The DUF5318 domain-containing protein from Frankiaceae offers a binder a mixed surface. Tyrosines Y66, Y68 and Y98 and leucine L111 form a greasy, aromatic patch that rewards nonpolar side chains. Around it sit charges, with R96 on one side and D32 and D70 elsewhere, plus two polar loops, S5 to Y9 and G73 to G77. A binder has to bury nonpolar surface without leaving polar groups unsatisfied or like charges facing each other.

Every structure and outcome described here was computed by a model; none was measured in a laboratory.

Target sequence: MRPRSVIDYALARRATLADLFAGRISSLDVCDAHPYLLRAARYHGERTTKRCPVCRGGDPLIHVTYAYGDELGESSGRVRTTRELPALASRYSELRIYVVEVCPPCGWNHLVTSYVIGTGEPRAKKQIRRRTADR

The starting binder is a 77-residue minibinder that meets the target with two helices. In the first, L8, M9, E12, K15, M16 and L19 face the target. In the second, S50, I53, I54, Q57 and L58 do much of the work, with S50 and V51 also making backbone hydrogen bonds to the target's Y68.

Starting binder sequence: MSEEQQELMRKEFKKMAELFKKYKKKYKKKKKKPDGPDDPDGPPEDPFFSVFIIFWQLMRKNPEFVSDDMKEMMEDL

This is the structural model for those sequences.
């Protein structure tokens, strides 16, 4: 899998935390994870080795990965595991990936990275040809 | 932020705004049967809410890339 159009949100994250620690914004401004994001983290999230930058609790930050693409149809926008991304990248022509970090105890949340994966080939043509060839 | 990163960010905002419009329109058409987030027996999560979460994250954390049109899109909820 070779990601394209990679955006790293580390600078935005650092700026937000600088504002918080300087007192320009409060924890209420940054610990506002949406209930849907918290549910995604609980049932489909992936634990990391990183600690929450706000509460610094013992629980690790959780990553939630969303995948969007027209070829995904009804499953576009569903949460995916990191392990299934290579298979998706080999099957679909273009998928946009977003990774969000979440601290379930306090509600801290922030984008980590976004990028594009996929083969670059039209899936409809590849899908039709593959089914015919297999039979 | 480098010029390359700024251009990627502008494209990202434009792309996410397009997705938000698309899924918001689809969600409003389905609103005759609301699928609230606390309905444990409801259909699979509507992708509009995932797009909403991501777009909200982008807008909150990168206000210099937010247009007035984008703010109005979010206020129509």
């Amino acid at each position: 899998m070779r990601p394209r159009s990679v955006i790293d949100y580390a600078l935005a994250r650092r700026a937000t935390l600088a504002d918080l620690f300087a007192g320009r914004i409060s924890s209420l401004d940054v610990c506002d994870a949406h209930p849907y994001l918290l549910r995604a983290a609980r049932y489909h999230g992936e634990r990391t080795t990183k600690r929450c930058p706000v509460c610094r609790g013992g629980d690790p930050l959780i990553h939630v990965t969303y995948a969007y693409g027209d070829e995904l149809g009804e499953s576009s926008g569903r949460v995916r595991t990191t392990r299934e991304l290579p298979a998706l990248a080999s099957r679909y022509s273009e998928l946009r990936i977003y990774v969000v970090e979440v601290c379930p105890p306090c509600g801290w949340n922030h984008l980590v990275t976004s990028y594009v994966i996929g083969t670059g080939e039209p899936r409809a043509k590849k899908q039709i040809r593959r089914r015919t060839a297999d039979r | 932020m480098s010029e390359e990163q700024q251009e990627l960010m502008r494209k990202e905002f434009k792309k996410m705004a397009e997705l938000f419009k698309k899924y918001k329109k689809k969600y409003k058409k389905k609103k005759k049967k609301p699928d609230g987030p606390d309905d444990p027996d409801g259909p699979p999560e509507d992708p509009f809410f995932s797009v909403f979460i991501i777009f909200w994250q982008l807008m909150r954390k990168n206000p210099e890339f937010v247009s007035d049109d984008m703010k109005e899109m979010m206020e129509d909820l």

Each trial below made one mutation to the running best, the strongest predicted design up to then. A mutation was carried forward only if it was predicted to improve on that design.

## Trial 1: E to Q at position 12

This mutation fell in the middle of the binder's first helix. What happened to predicted binding with Q12 was that it stayed put, so E12 was kept. E12 had paired its negative charge with the target's R96, hydrogen-bonded to Y98, and packed against I7 and Y98. Q12 kept only the I7 contact, and I54 lost its packing on Y66. Glutamine has no charge to pair with R96, yet the contacts don't explain why losing so much cost nothing.

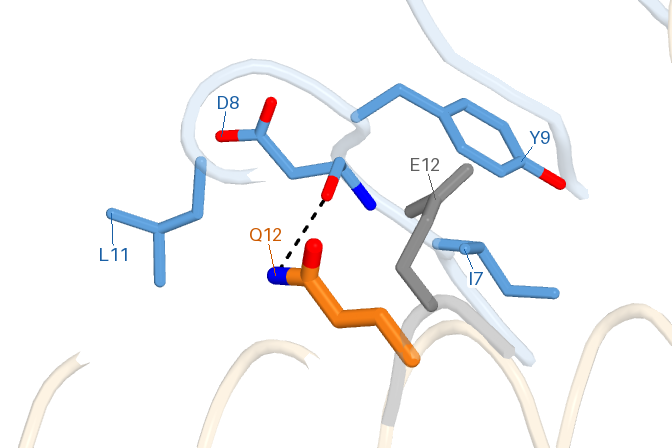
E to Q at position 12, with the old side chain in gray, the new one in orange and target residues I7, D8, Y9 and L11 in blue. Throughout, dashed lines are the polar contacts of just the one model drawn; a bond that most other predictions lack is treated as absent in the text.

## Trial 2: Q to T at position 57

Position 57 lies in the binder's second helix. Upon the change to T57, the complex was predicted to form as readily as before, and Q57 stayed in the running best. Q57 had hydrogen-bonded to the target's N109 and packed on N109 and L111. The shorter T57 kept only the packing on L111. The N109 contacts, it seems, were not essential to the prediction.

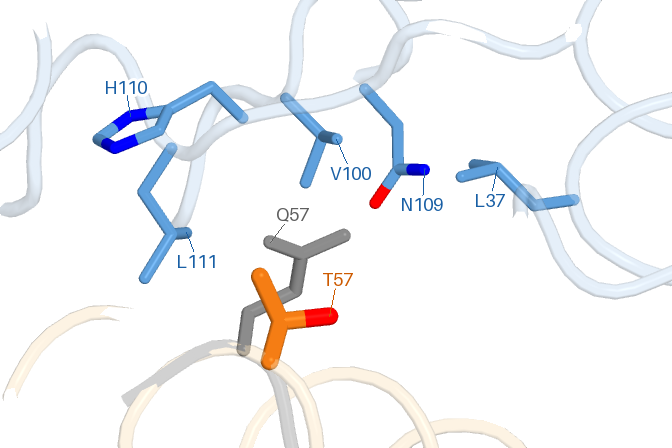
Q to T at position 57, beside target residues L37, V100, N109, H110 and L111.

## Trial 3: L to I at position 19

This mutation swapped one nonpolar side chain for another of the same size, further along the first helix. With I19, the binder was expected to hold the target just as firmly, and L19 remained. L19 had packed on the target's Y68; I19 lost that contact and only grazed R96. Nearby, K15 came close to R96, two positive charges together, and Q57 lost its packing on L111. These changes look unfavorable, so the contacts alone don't account for the even result.

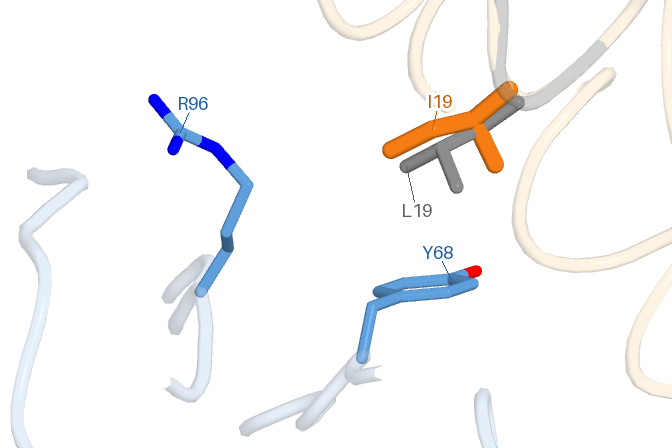
L to I at position 19, with target residues Y68 and R96.

## Trial 4: E to D at position 12

Back at position 12, the replacement this time kept the negative charge but shortened the side chain. The predicted affinity of the D12 variant, set against the running best, came out ahead, and D12 was carried forward. Like E12, D12 paired with the target's R96, hydrogen-bonded to Y98 and packed on I7 and Y98; it also packed on R96. Elsewhere, Q5 gained a hydrogen bond to the backbone of V6, M16 packed on Y68 and P43 on H44, while L58 lost Y9. The shorter acid may simply fit better here. Charge alone can't be the reason, since E12 had it too.

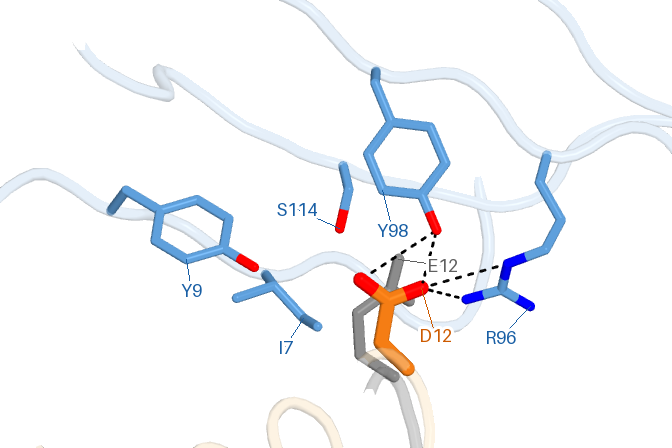
E to D at position 12, with target residues I7, Y9, R96, Y98 and S114.

## Trial 5: K to A at position 61

This mutation, near the end of the second helix, replaced a long, charged side chain with a very small one. A61 was flagged as probably much tighter than the running best, a large predicted gain, and it was carried forward. K61 had hydrogen-bonded to the target's T16 and H110 and packed on H110. A61 gave those up and packed on Y9 instead. Q57 gained a hydrogen bond to the backbone of L111, and R60 exchanged one to the backbone of D29 for one to N109. A likely reason is that a small, nonpolar side chain suits a place beside an aromatic ring better than a charged one does.

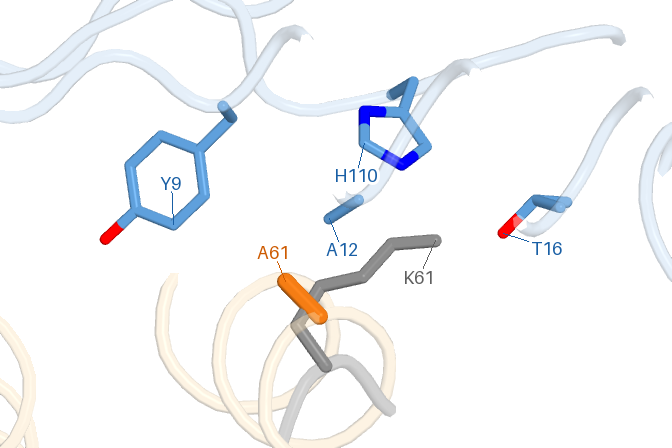
K to A at position 61, with target residues Y9, A12, T16 and H110.

## Trial 6: P to S at position 43

Position 43 is in the loop between the binder's helices. Once S43 was in the sequence, predicted affinity was unchanged, and P43 was retained. Neither side chain made a steady contact with the target. With nothing on the target within reliable reach, the swap probably had little to alter.

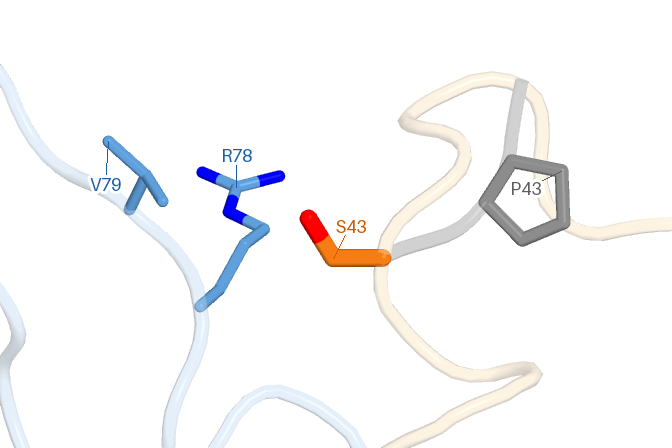
P to S at position 43, with target residues R78 and V79 nearby.

## Trial 7: P to Q at position 47

This mutation sat at the start of the second helix, near the target's G73 to G77 loop. What happened to predicted binding with Q47 was that it went up, and Q47 joined D12 and A61 in the running best. P47 had only brushed S76. The side chain of Q47 hydrogen-bonded to the backbone of G73 and S76 and packed on E74. Y23 also gained a hydrogen bond to S76, while R60 lost its bond to N109. The polar loop probably favors a side chain that can hydrogen-bond, which proline's cannot.

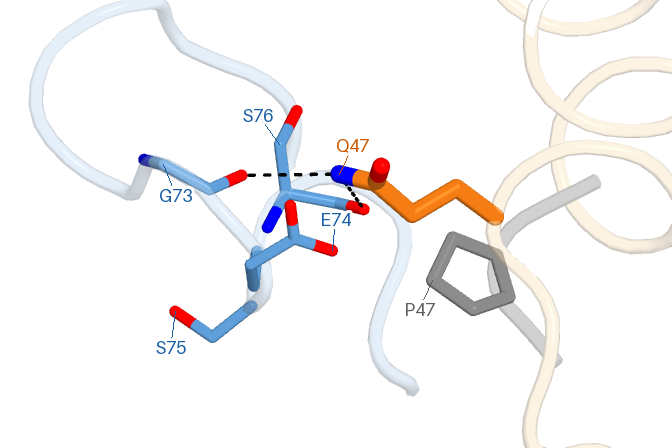
P to Q at position 47, with target residues G73, E74, S75 and S76.

## Trial 8: Q to T at position 57

The mutation from trial 2 was tried again, now alongside D12, A61 and Q47. Upon this change, the complex was predicted to form as readily as before, and Q57 was kept. By now Q57 held hydrogen bonds to N109 and to the backbone of L111, besides packing on L111. T57 kept only the packing, while W56 gained a hydrogen bond to D32. As before, the polar contacts of Q57 seem dispensable in the prediction.

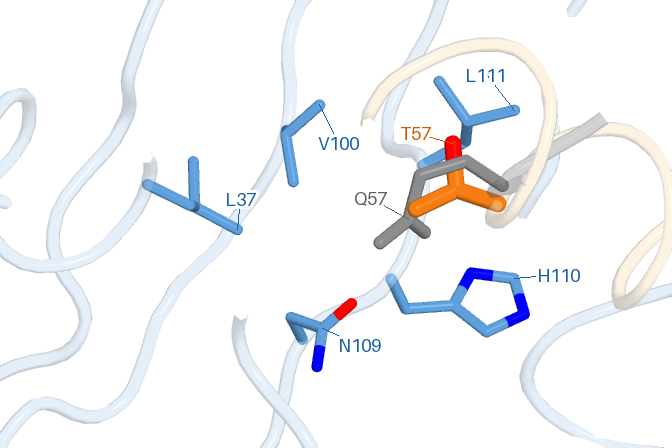
Q to T at position 57 in the updated binder, with target residues L37, V100, N109, H110 and L111.

## Trial 9: Q to Y at position 57

Here position 57 received a large aromatic side chain. With Y57, the binder was predicted to hold the target less firmly, so Q57 stayed. Y57 actually touched more of the target, packing on L37, V100, N109 and L111 and keeping the hydrogen bond to N109. But its neighbors gave ground: F52 lost H34, and I53 lost both H34 and L37. The bulk of the new ring may have disturbed good packing nearby.

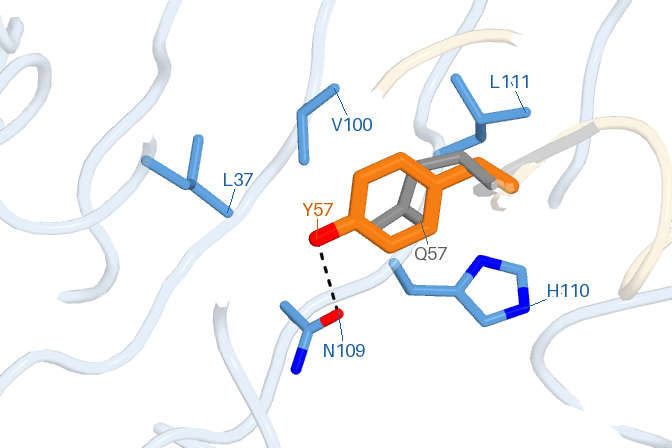
Q to Y at position 57, with target residues L37, V100, N109, H110 and L111.

## Trial 10: P to I at position 44

This was another mutation in the loop between the helices. The predicted affinity of the I44 variant, set against the running best, came out even, and P44 remained. P44 had no steady contact with the target, and I44 no more than skimmed E74. Elsewhere, E45 gained a hydrogen bond to Y36 and L58 packed on Y9. A nonpolar side chain has little to gain from a charged one such as E74, which may be why I44 added nothing.

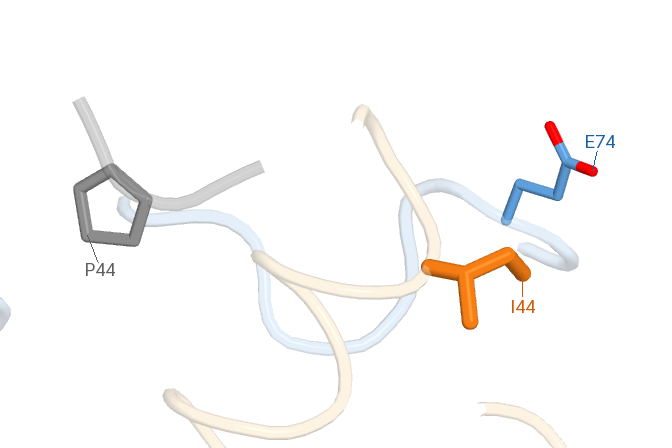
P to I at position 44, with target residue E74.

## Trial 11: L to Y at position 8

Position 8 lies near the start of the first helix, against the target's S5 to Y9 loop. Y8 was flagged as probably looser than the running best, and L8 was retained. L8 had packed on S5 and I7. Y8 kept both contacts and added a hydrogen bond to S5, while Q57 packed on V100. Against that, Q5 lost its hydrogen bond to the backbone of V6. The larger ring may sit less comfortably here than leucine.

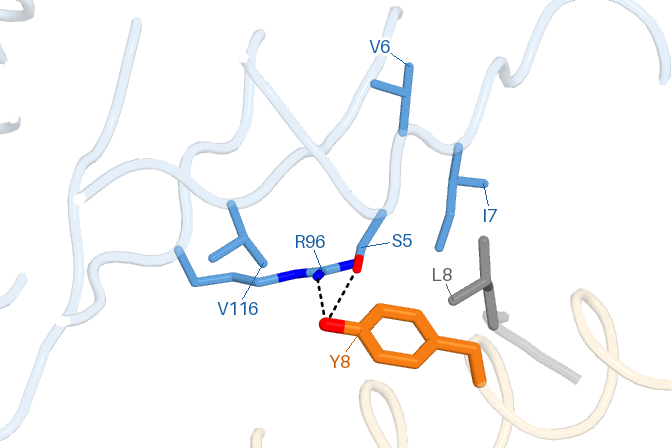
L to Y at position 8, with target residues S5, V6, I7, R96 and V116.

## Trial 12: L to H at position 58

This mutation put a polar ring where the second helix had a nonpolar leucine. Once H58 was in the sequence, predicted affinity was lower, and L58 was kept. Both side chains packed on the same target residues, Y98 and L111, so the list of contacts did not change. The likelier cause is polarity: histidine is less at home than leucine against a greasy surface.

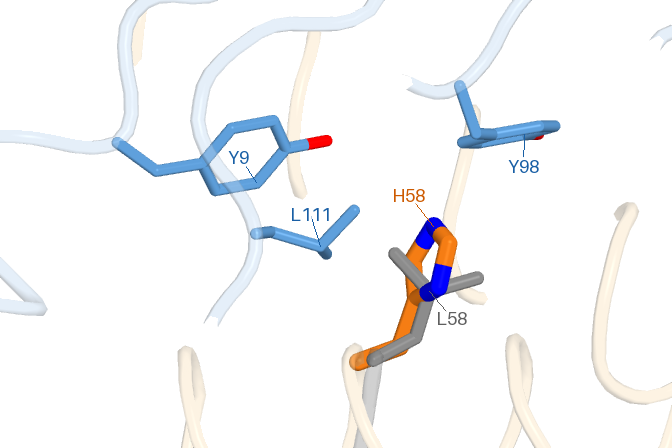
L to H at position 58, with target residues Y9, Y98 and L111.

## Trial 13: Y to T at position 23

Position 23 is in the later part of the first helix. What happened to predicted binding with T23 was that it stayed put, and Y23 remained. Y23 had packed on the target's Y68 and hydrogen-bonded to S76; the smaller T23 made no steady contact. Q57 gained packing on V100, but Q47 lost E74. The contacts give no clear reason why losing Y23 was tolerated.

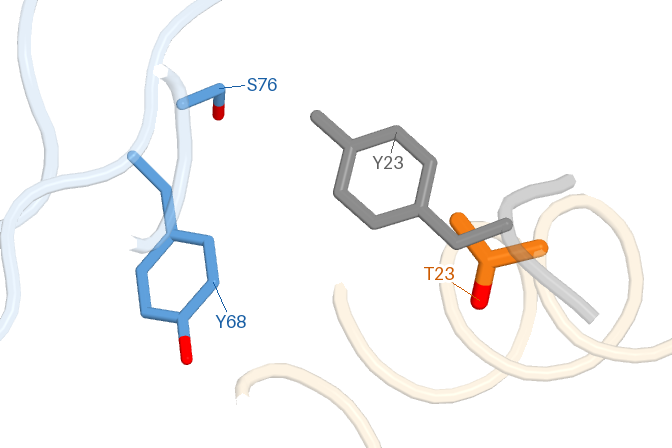
Y to T at position 23, with target residues Y68 and S76.

## Trial 14: P to D at position 43

This mutation placed a negative charge in the loop between the helices. Upon the change to D43, the complex was predicted to form as readily as before, and P43 stayed. Neither side chain held on to the target. E45 gained a hydrogen bond to Y36, while Q47 lost its packing on E74. As with S43, the side chain probably lies too far from the target to matter much.

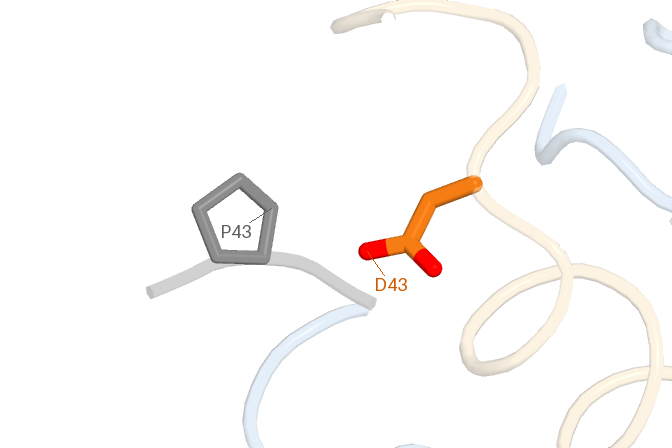
P to D at position 43, where no target residue is close enough to be drawn.

## Trial 15: K to N at position 26

Position 26 is far along the first helix. With N26, the binder was expected to hold the target just as firmly, and K26 was kept. K26 had come only marginally near the target's E74, and the shorter, uncharged N26 had no steady contact. So slight a contact probably contributed little.

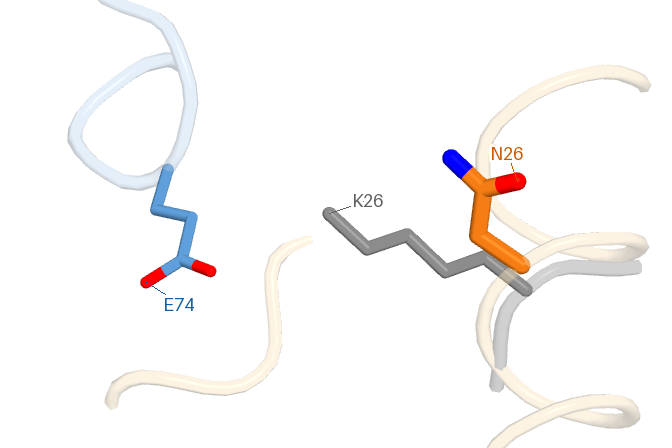
K to N at position 26, with target residue E74.

## Trial 16: R to S at position 60

This mutation removed a positive charge near the end of the second helix. The predicted affinity of the S60 variant, set against the running best, came out even, and R60 remained. R60 had formed a salt bridge with the target's D32; S60 touched nothing steadily. That charge pair was apparently worth little in the prediction.

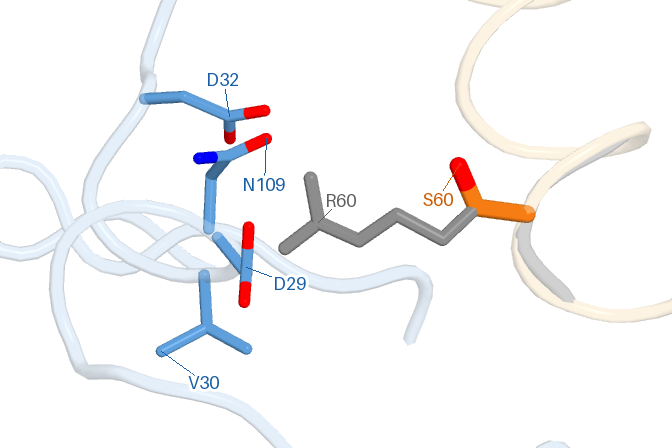
R to S at position 60, with target residues D29, V30, D32 and N109.

## Trial 17: K to R at position 22

This mutation exchanged one positive side chain for another in the first helix. R22 was flagged as probably indistinguishable from the running best, and K22 stayed. K22 had hovered at the edge of contact with the target's D70, whereas R22 formed a salt bridge with it. The added charge pair seems to have brought no predicted benefit.

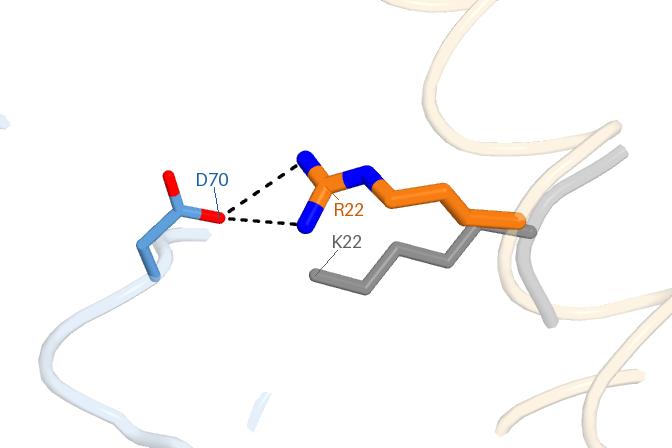
K to R at position 22, with target residue D70.

## Trial 18: Q to A at position 47

Position 47 was tested again, this time with a small nonpolar side chain. Once A47 was in the sequence, predicted affinity was lower, so Q47 was kept. The hydrogen bonds from Q47 to the backbone of G73 and S76 disappeared, along with its packing on E74; A47 made only a faint contact with S76. K15 also lost its packing on R96, and Y23 its hydrogen bond to S76. Like P47, A47 has no side chain able to hydrogen-bond with this loop, which probably explains the drop.

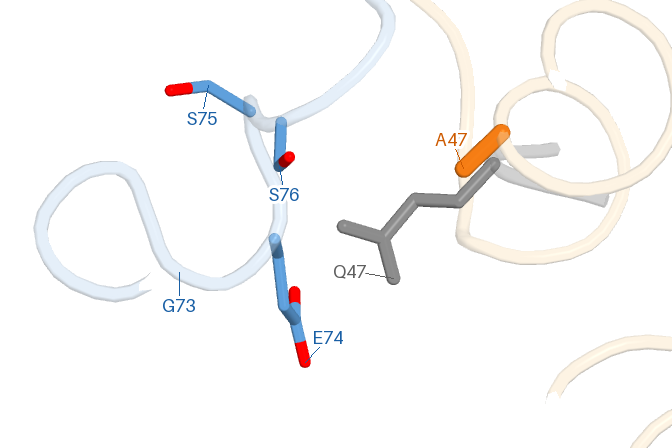
Q to A at position 47, with target residues G73, E74, S75 and S76.

## Trial 19: R to H at position 60

Position 60 now received a polar ring. What happened to predicted binding with H60 was that it stayed put, and R60 was retained. The salt bridge to D32 was replaced by a hydrogen bond to T16, and Q57 packed on V100. Together with S60, this suggests that the prediction does not depend on a particular side chain here.

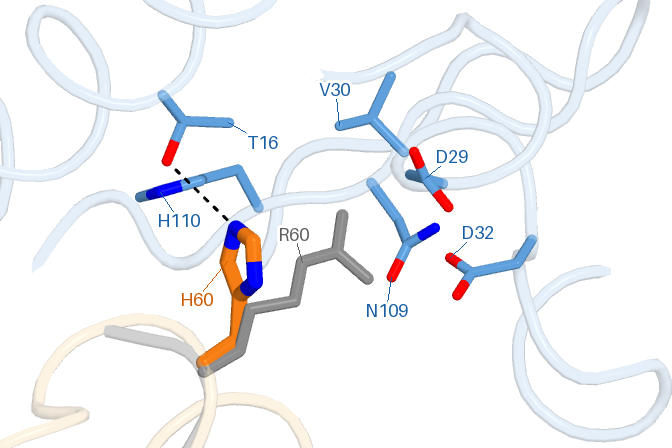
R to H at position 60, with target residues T16, D29, V30, D32, N109 and H110.

## The best design

The best design overall was the one reached in trial 7, carrying D12, Q47 and A61. It was predicted to bind far better than the starting binder.

Final binder sequence: MSEEQQELMRKDFKKMAELFKKYKKKYKKKKKKPDGPDDPDGPPEDQFFSVFIIFWQLMRANPEFVSDDMKEMMEDL

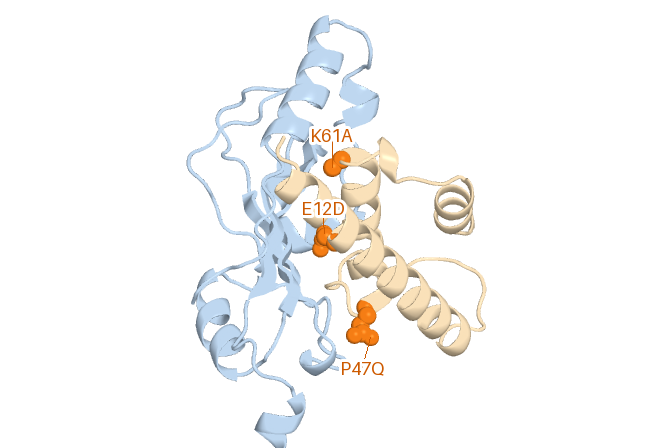
The whole complex, with the target in pale blue, the binder in pale orange and the side chains changed from the start, at positions 12, 47 and 61, as orange spheres.

## What this target wants from a binder

The predictions favor a small, nonpolar side chain at position 61, beside the target's Y9. Alanine in place of lysine gave the largest predicted gain, though no other replacement was tried there. At position 47 they favor glutamine, whose side chain can hydrogen-bond to the backbone of the G73 to G77 loop; proline and alanine both fared worse. At position 12, facing R96 and Y98, aspartate is favored over glutamate. The value of the charge itself is less certain, because glutamine matched glutamate in the starting design.

Leucine is the predicted choice at positions 8 and 58, where it packs on S5 and I7, and on Y98 and L111. Tyrosine at 8 and histidine at 58 both weakened predicted binding. Position 57 accepts glutamine or threonine, but a bulky tyrosine is best avoided.

Other positions look forgiving. Isoleucine at 19, threonine at 23, arginine at 22, asparagine at 26, and serine or histidine at 60 made no clear predicted difference, nor did the changes at loop positions 43 and 44. A new salt bridge or hydrogen bond is therefore no guarantee of a predicted gain. F49, S50, V51, I53 and I54 make many of the modelled contacts but were never mutated, so their importance remains untested.